The target is a LytTR family transcriptional regulator from Cytophagales.

Target sequence: MNPLLPLSNHTSPRTNQVATIRVNDPLYGWRTRSIHELVMIRGAKGYSWLHWRDGSRHIMAYTLKHYELQLPNAAYIRIHQNCLVNRAFVQKVQLTHKGPMLHLSSGEKVAVSRRRWVSVKRALNPNPWTGVVEDHVPSASFAASDLD

Starting nanobody, numbered sequentially along the chain: QVQLQESGGGLVQAGGSLRLSCAASGRTFSILSMGWFRQAPGKEREFVATIFLEEGIAYYTDSVKGRFTISRDNAKNTVYLQMNSLKPDDTAVYYCAAITDLGGNMRRESRYDYWGQGTQVTVSS

The two are predicted to dock like this:
Amino acid sequence: MNPLLPLSNHTSPRTNQVATIRVNDPLYGWRTRSIHELVMIRGAKGYSWLHWRDGSRHIMAYTLKHYELQLPNAAYIRIHQNCLVNRAFVQKVQLTHKGPMLHLSSGEKVAVSRRRWVSVKRALNPNPWTGVVEDHVPSASFAASDLD
Amino acid sequence: QVQLQESGGGLVQAGGSLRLSCAASGRTFSILSMGWFRQAPGKEREFVATIFLEEGIAYYTDSVKGRFTISRDNAKNTVYLQMNSLKPDDTAVYYCAAITDLGGNMRRESRYDYWGQGTQVTVSS
């Protein structure tokens, strides 16, 4: 089963961006889920954990890179070598002594690698040319927190 | 090869608690998930719960949610099933089972590569 199939395509798509993912639910078998409900993907050796808005989690025998290549680049951001996040679920950024931490609307908190922080800031800030990160911005924006 | 050994079964009053253990030995590094099935008299063996050992993520059949908790101790290669608020309907032989690769429906017996011998749980009224 190819978990990355477009909803409108009856054949095996080879290069299309996807709107849905087929997942193998451990209890209910194969299901089709909208990528708009996908909060984040955590990679492990040889497989990935997909985290959904409803709190469910699915393990898939595909790498994080596999999903990164199939999912829309504008919506899904690689924040760590083993983590890909849907930007729509990022509530705020907390700066900590261990580096930046994203707070997701699911309640999950995820670290951003220092190597990727500049690119992640750019992807999350819709106007990078101002060079200014606002102190507080409505829901889809970031507020930096002081380290302890 | 993987060997699974259950323990902790017994007789308990309705409303009581019991903790089952399943110790794995052999090629335990290959185990992705361990879990429990049960078979009541005259019924088919049914899925109860499973836990992915590395991530600690667990899944439960609906009838045990909120009453049963599966956990693991990776240092001992052991999983536990804490069974609270036991009901006579929970009476069954409980089997430990393990999966070493991904695929298939985890509710299905045929998905599991290794099985224990079973331990009896009897809940009296």
């Amino acid at each position: 089963m190819n978990p990355l199939l477009p909803l409108s395509n009856h054949t095996s798509p080879r290069t299309n961006q996807v709107a849905t993912i087929r997942v193998n639910d451990p209890l209910y078998g194969w299901r089709t889920r909208s990528i708009h409900e996908l909060v984040m993907i955590r990679g492990a050796k040889g497989y990935s954990w997909l985290h959904w808005r409803d709190g469910s989690r699915h393990i898939m025998a595909y790498t994080l890179k596999h999903y990164e290549l199939q999912l829309p680049n504008a919506a899904y951001i690689r924040i760590h070598q083993n983590c890909l996040v849907n930007r729509a679920f990022v509530q705020k950024v907390q700066l900590t002594h261990k580096g930046p931490m994203l707070h997701l609307s699911s309640g999950e908190k995820v670290a951003v690698s220092r190597r990727r922080w500049v690119s992640v800031k750019r992807a999350l800030n819709p106007n990078p040319w101002t060079g200014v990160v606002e102190d507080h911005v409505p829901s889809a924006s970031f507020a930096a927190s002081d380290l302890d | 090869q993987v060997q699974l050994q259950e323990s902790g079964g017994g007789l308990v009053q309705a409303g009581g608690s019991l903790r089952l253990s399943c110790a794995a030995s052999g090629r335990t590094f290959s185990i992705l998930s361990m879990g429990w099935f049960r078979q009541a008299p005259g019924k088919e063996r049914e899925f109860v719960a499973t836990i992915f050992l590395e991530e600690g993520i667990a899944y439960y059949t609906d009838s045990v949610k909120g009453r049963f908790t599966i956990s693991r101790d990776n240092a001992k290669n052991t999983v536990y099933l804490q069974m609270n608020s036991l009901k006579p309907d929970d009476t069954a032989v409980y089997y430990c089972a393990a999966i070493t690769d991904l695929g298939g429906n985890m509710r299905r017996e045929s998905r599991y590569d290794y099985w224990g011998q079973g331990t009896q749980v009897t809940v009296s009224s």

All structures and binding outcomes here are computed predictions, not assay measurements.

## Step 1: N105R

The binder's N105, in CDR3, only grazed the target's P26, L27 and G29. With N105R, the nanobody was predicted to bind about as tightly as the running best, then the starting design. The arginine rested against target G29, apparently adding little, and was not kept.

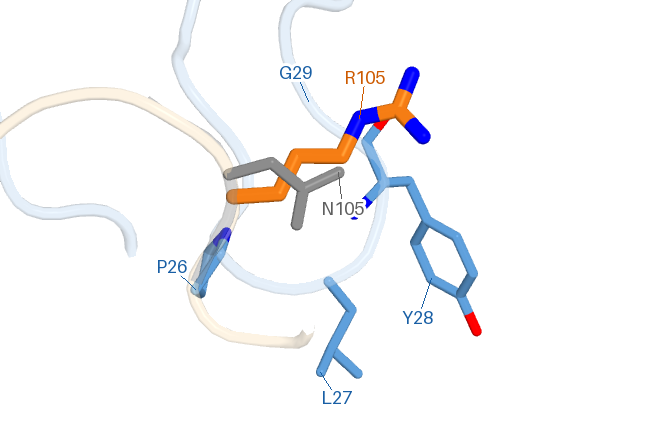
N105R beside target P26, L27, Y28 and G29, with the old side chain gray, the new one orange and target residues blue. These views use one predicted model apiece and draw its polar contacts as dashes; the discussion ignores those that don't recur across predictions.

## Step 2: L102F

In CDR3, L102 packed against the target's Y47, I59 and A61. Predicted binding by the L102F variant trailed that of the running best. No reliable pose emerged, but the ring may have been too bulky for this hydrophobic patch.

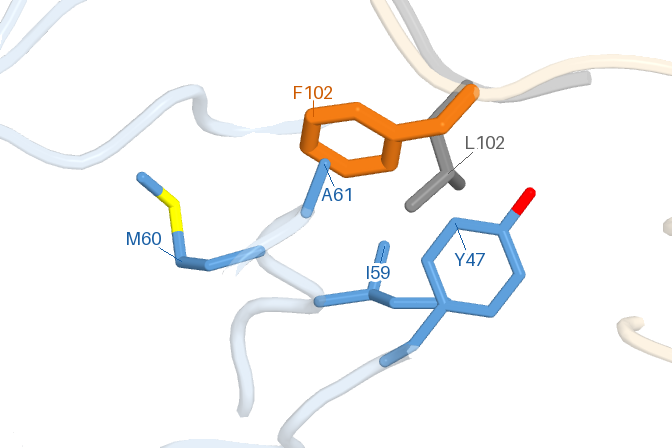
L102F with target Y47, I59, M60 and A61.

## Step 3: Y59E and R107Y

The binder's Y59, in CDR2, lay against target P26, L27 and W49 and hydrogen-bonded to the backbone of target R57. In CDR3, R107 touched target L27 and hydrogen-bonded to its backbone. Per the model, binding after Y59E and R107Y fell far below the running best. The pose was uncertain, and either substitution could have disrupted the contacts around L27.

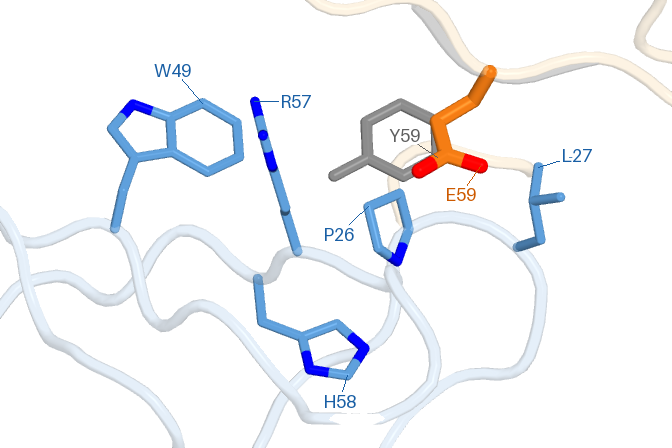
Y59E laid onto the earlier design's pose, near target P26, L27, W49 and R57.

## Step 4: N105W

N105W replaced the binder asparagine that brushed target P26, L27 and G29. Predicted affinity showed no real departure from the running best, which stood. The tryptophan covered target P26 through G29 and hydrogen-bonded to the backbone of D25 and P26, but binder M106 lost its backbone hydrogen bond to P26. The gains and the loss may have cancelled.

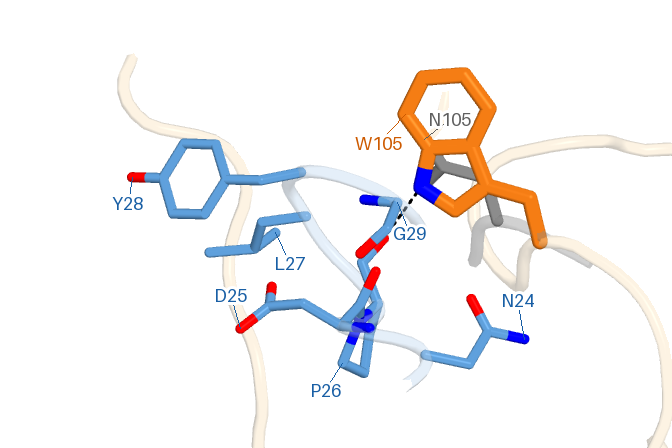
N105W with target N24 through G29.

## Step 5: F52V, E55P, Y59R and L102F

In CDR2, F52 contacted target W49 and I59, while E55 packed against and hydrogen-bonded to target Y47 and W49. They were mutated along with binder Y59 and L102, whose contacts spanned target P26 to A61. Together, F52V, E55P, Y59R and L102F sharply lowered predicted affinity. With several interface residues changed and no dependable pose, the blame could not be apportioned.

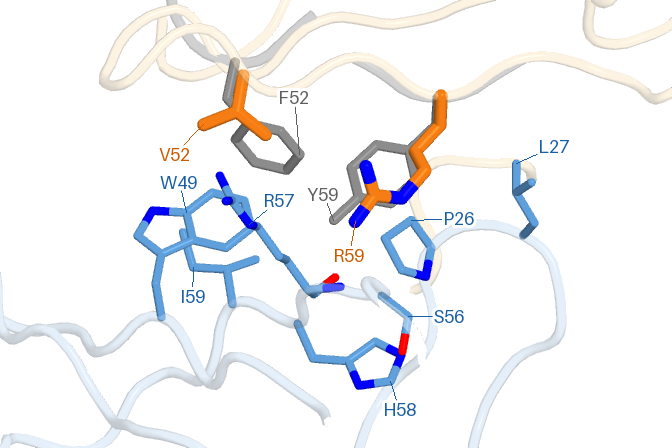
Y59R and F52V laid onto the earlier design's pose, near target P26, L27, W49, R57 and I59.

## Step 6: Y59D

Y59D alone replaced the binder tyrosine that bridged target P26, L27, W49 and the R57 backbone. The computed verdict was a large loss. No pose was convincing, but a short, charged aspartate probably could neither cover those nonpolar residues nor reach the backbone.

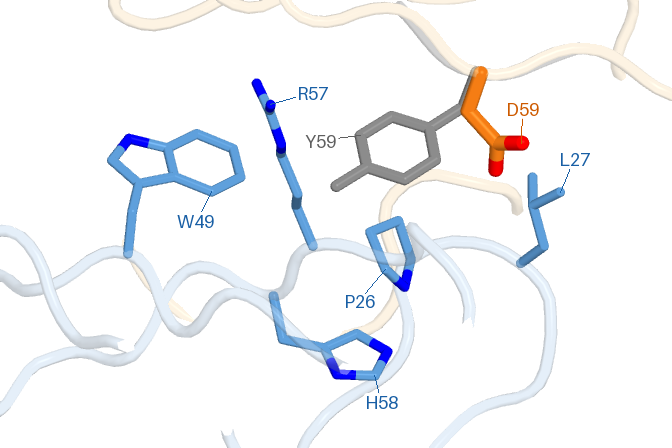
Y59D laid onto the earlier design's pose, near target P26, L27, W49 and R57.

## Step 7: L102Q

L102Q put a polar side chain where the binder's leucine met target Y47, I59 and A61. The result was a looser predicted binder than the running best. Glutamine touched the same residues, and binder E54 even gained a salt bridge to target K45. The likely cost was partly burying an amide against a largely nonpolar surface.

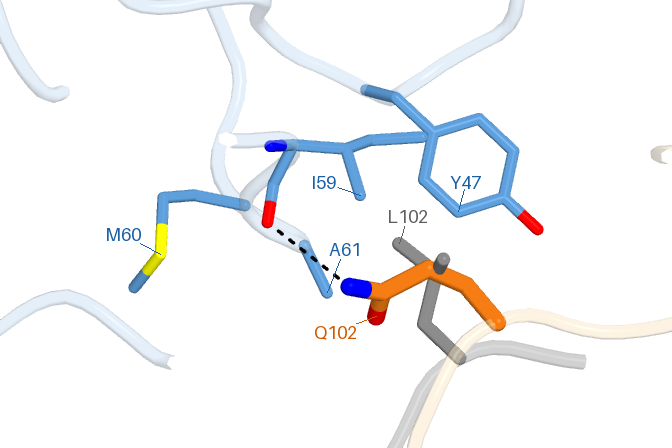
L102Q with target Y47, I59, M60 and A61.

## Step 8: L32F, E55S, M106L and R107V

The binder's L32, in CDR1, touched target Y47, and E55 bonded to Y47 and W49. Binder M106 and R107 held target P26 and L27, respectively, through packing and hydrogen bonds to the backbone. Modelled binding with L32F, E55S, M106L and R107V fell short of the running best. The pose was unreliable, though losing the hydrogen-bonding reach of E55 and R107 was one plausible cause.

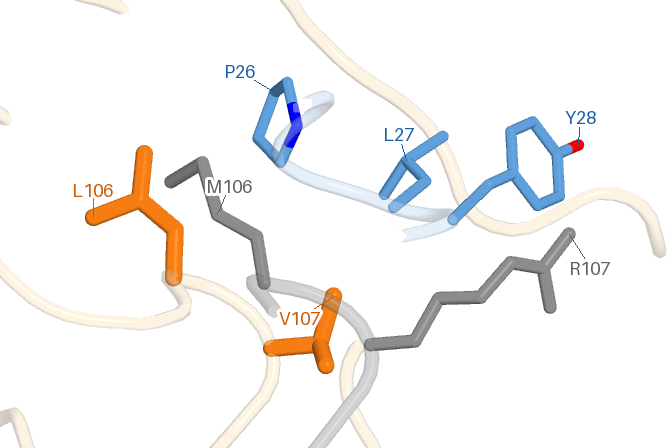
R107V and M106L with target P26, L27 and Y28.

## Step 9: L102V

L102V shortened the binder side chain facing target Y47, I59 and A61. Per the model, binding moved upward, and this variant became the running best. Valine retained those contacts and added target M60. Since both phenylalanine and glutamine had fared worse than leucine, the patch seemed to prefer a compact, nonpolar residue that could settle closer.

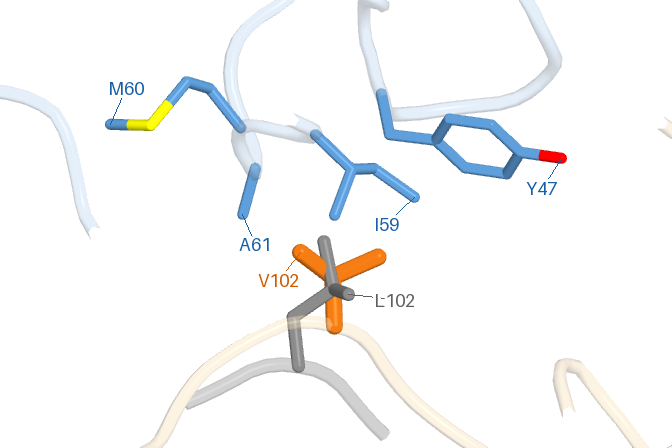
L102V with target Y47, I59, M60 and A61.

## Step 10: L32M and Y59F

In the running best, binder L32 touched target Y47, while binder Y59 lay on target P26 and L27 and bonded to the R57 backbone. Predicted affinity with L32M and Y59F declined from the running best. Methionine still met Y47, and phenylalanine contacted target P26, W49 and R57, but had no hydroxyl for the hydrogen bond. That loss was the likelier cause, although neither mutation was tested alone.

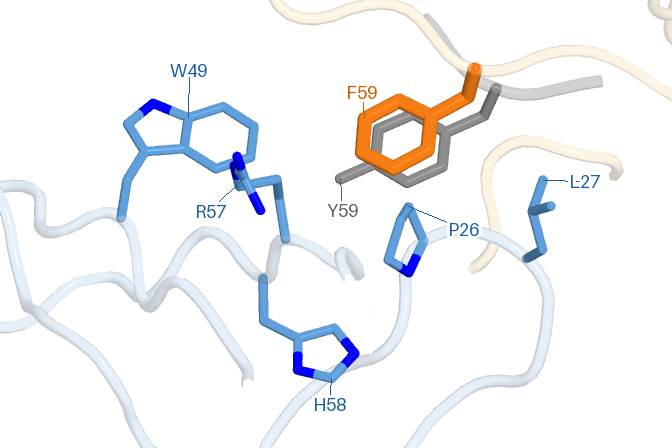
Y59F with target P26, L27, W49 and R57.

## Step 11: F52V

F52V removed the binder ring that rested against target W49 and I59. This one mutation greatly lowered predicted affinity. The model could not place the variant with confidence, but valine was probably too small to fill the space between those residues.

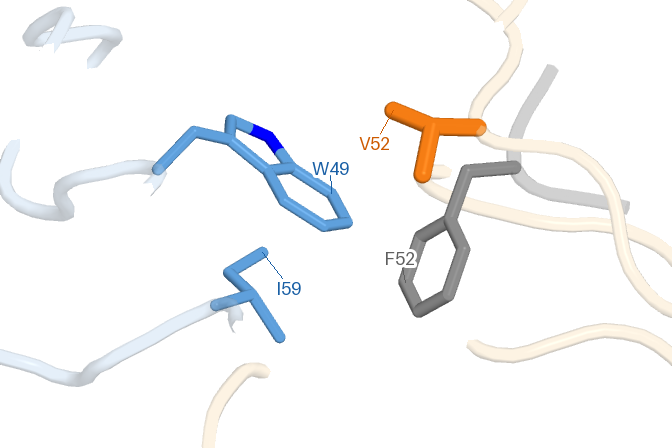
F52V with target W49 and I59.

## Step 12: Y59N, G103T, G104F and M106H

Binder Y59 and M106 both touched target P26 and hydrogen-bonded to the target's backbone, while G103 and G104 in CDR3 only skimmed target N24. For Y59N, G103T, G104F and M106H, the computed verdict was a heavy loss. No trustworthy pose resulted. Losing the tyrosine might have sufficed, and replacing the glycines could also have strained the loop.

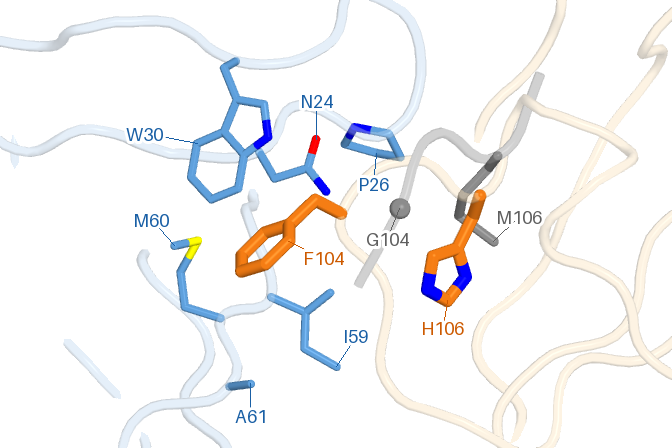
G104F and M106H laid onto the earlier design's pose, near target N24, P26, W30 and I59.

## Step 13: F52Y, G103V, G104K and N105S

Binder F52 sat against target W49 and I59, the glycines lay near target N24, and N105 lightly touched target P26 and L27. With F52Y, G103V, G104K and N105S, the nanobody was predicted to bind far more loosely than the running best. Its pose was unresolved. The added hydroxyl may have fitted poorly, or CDR3 may have needed backbone angles that glycine adopts most easily.

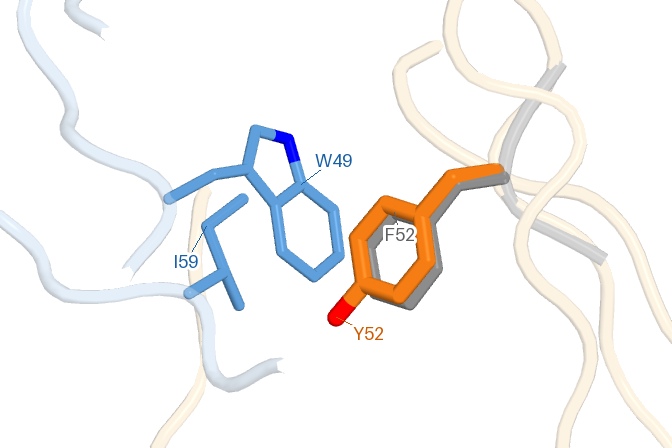
F52Y with target W49 and I59.

## Step 14: E55I

Binder E55 hydrogen-bonded to target Y47 and W49 and also leaned on W49. Predicted binding by the E55I variant lagged behind the running best. Isoleucine still touched W49 but could not make those hydrogen bonds, and binder I57 lost its own contact with W49. This position appeared to need a polar tip.

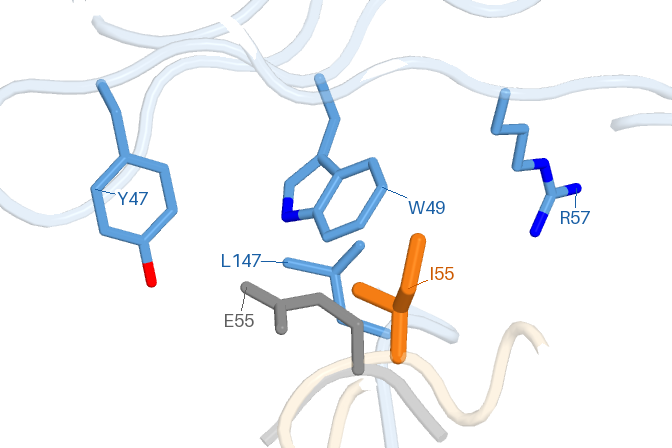
E55I with target Y47, W49, R57 and L147.

## Step 15: Y59D

Y59D was now made alongside V102, replacing the binder tyrosine that touched target P26 and L27 and bonded to the R57 backbone. Modelled binding dropped far below the running best, again without a credible pose. Valine at 102 evidently could not compensate for losing the ring and its hydroxyl.

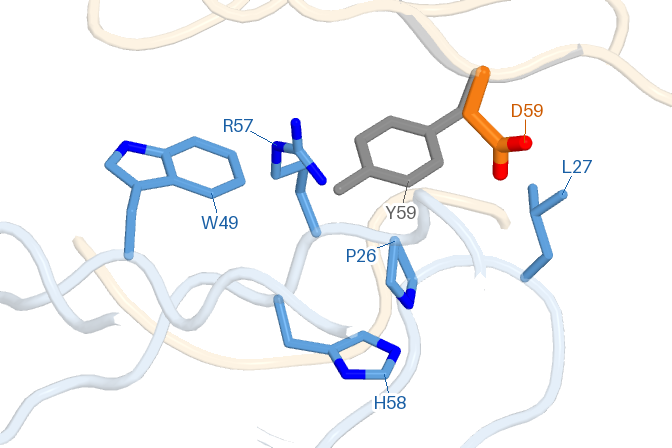
Y59D laid onto the earlier design's pose, near target P26, L27, W49 and R57.

## Step 16: I31L, L32M, E54S and M106L

Binder I31 in CDR1 and E54 in CDR2 had no stable target contacts. L32 touched target Y47, and M106 rested on target P26 with a hydrogen bond between their backbones. Predicted affinity with I31L, L32M, E54S and M106L improved on the running best, and all were carried forward.

Binder L31 and S54 still lacked stable contacts, and M32 stayed on Y47. L106 preserved the P26 interactions and also reached target L27. That extra nonpolar packing may have helped, but no variant isolated it.

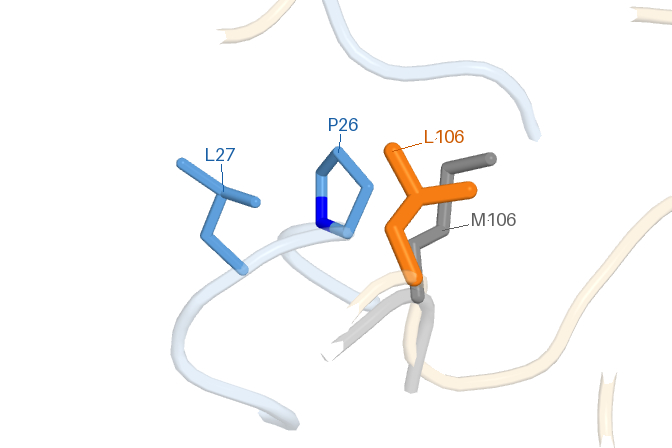
M106L with target P26 and L27.

## Step 17: I57V and D101G

The binder's I57, in CDR2, packed against target W49 and R57, while D101 in CDR3 made no lasting contact. Together, I57V and D101G raised predicted affinity over the running best, and both were kept.

Valine retained both contacts and glycine made none, but their neighbors rearranged. Binder E55 exchanged its hydrogen bonds to target Y47 and W49 for one to target H51 and a salt bridge with target R57. Binder S54 gained a hydrogen bond to W49, while binder Y59 lost contact with it. The smaller valine may have let CDR2 resettle, or glycine may have relaxed CDR3.

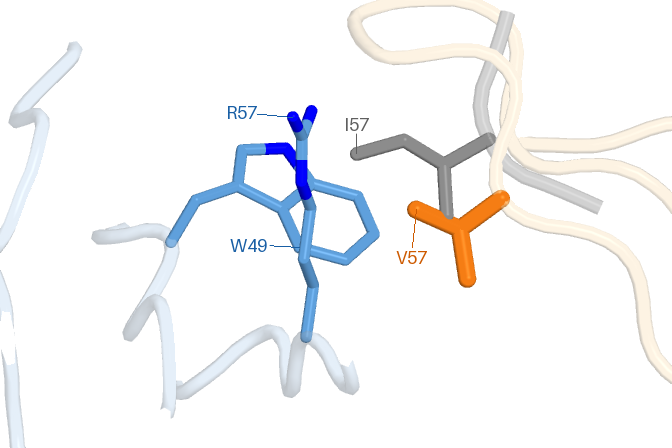
I57V with target W49 and R57.

## The resulting design

The best design overall carried I31L, L32M, E54S, I57V, D101G, L102V and M106L. It was predicted to bind far better than the start, with a confidently modelled interface.

Final sequence: QVQLQESGGGLVQAGGSLRLSCAASGRTFSLMSMGWFRQAPGKEREFVATIFLSEGVAYYTDSVKGRFTISRDNAKNTVYLQMNSLKPDDTAVYYCAAITGVGGNLRRESRYDYWGQGTQVTVSS

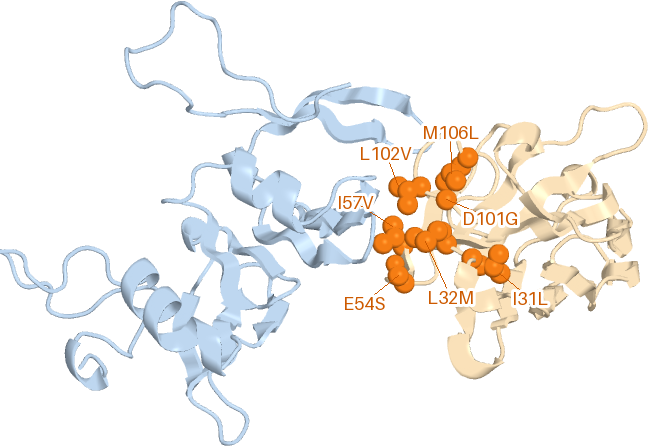
The final complex, with the target pale blue, the binder pale orange and side chains that differ from the start as orange spheres.

## What this target wants

On the target's strands, the predictions favored close nonpolar packing around Y47, W49 and I59, supplied by binder F52, a compact valine at 102, and aliphatic residues at 32 and 57. Polar partners complemented this packing, with binder E55 reaching target H51 and R57, and binder S54 bonding to W49.

At the target's P26 and L27 loop, the favored design combined packing from binder framework F47, Y59, L106 and R107 with hydrogen bonds from the last two to the loop's backbone. Binder position 59 appeared to need tyrosine, whose ring covered the loop while its hydroxyl reached the target's R57 backbone.

The predictions argued against shrinking binder F52, replacing Y59, making position 55 nonpolar, or putting a bulky or polar residue at 102. Larger side chains at 105 brought no predicted gain. Binder G103 and G104 seemed safest left alone, though they were changed only alongside other mutations.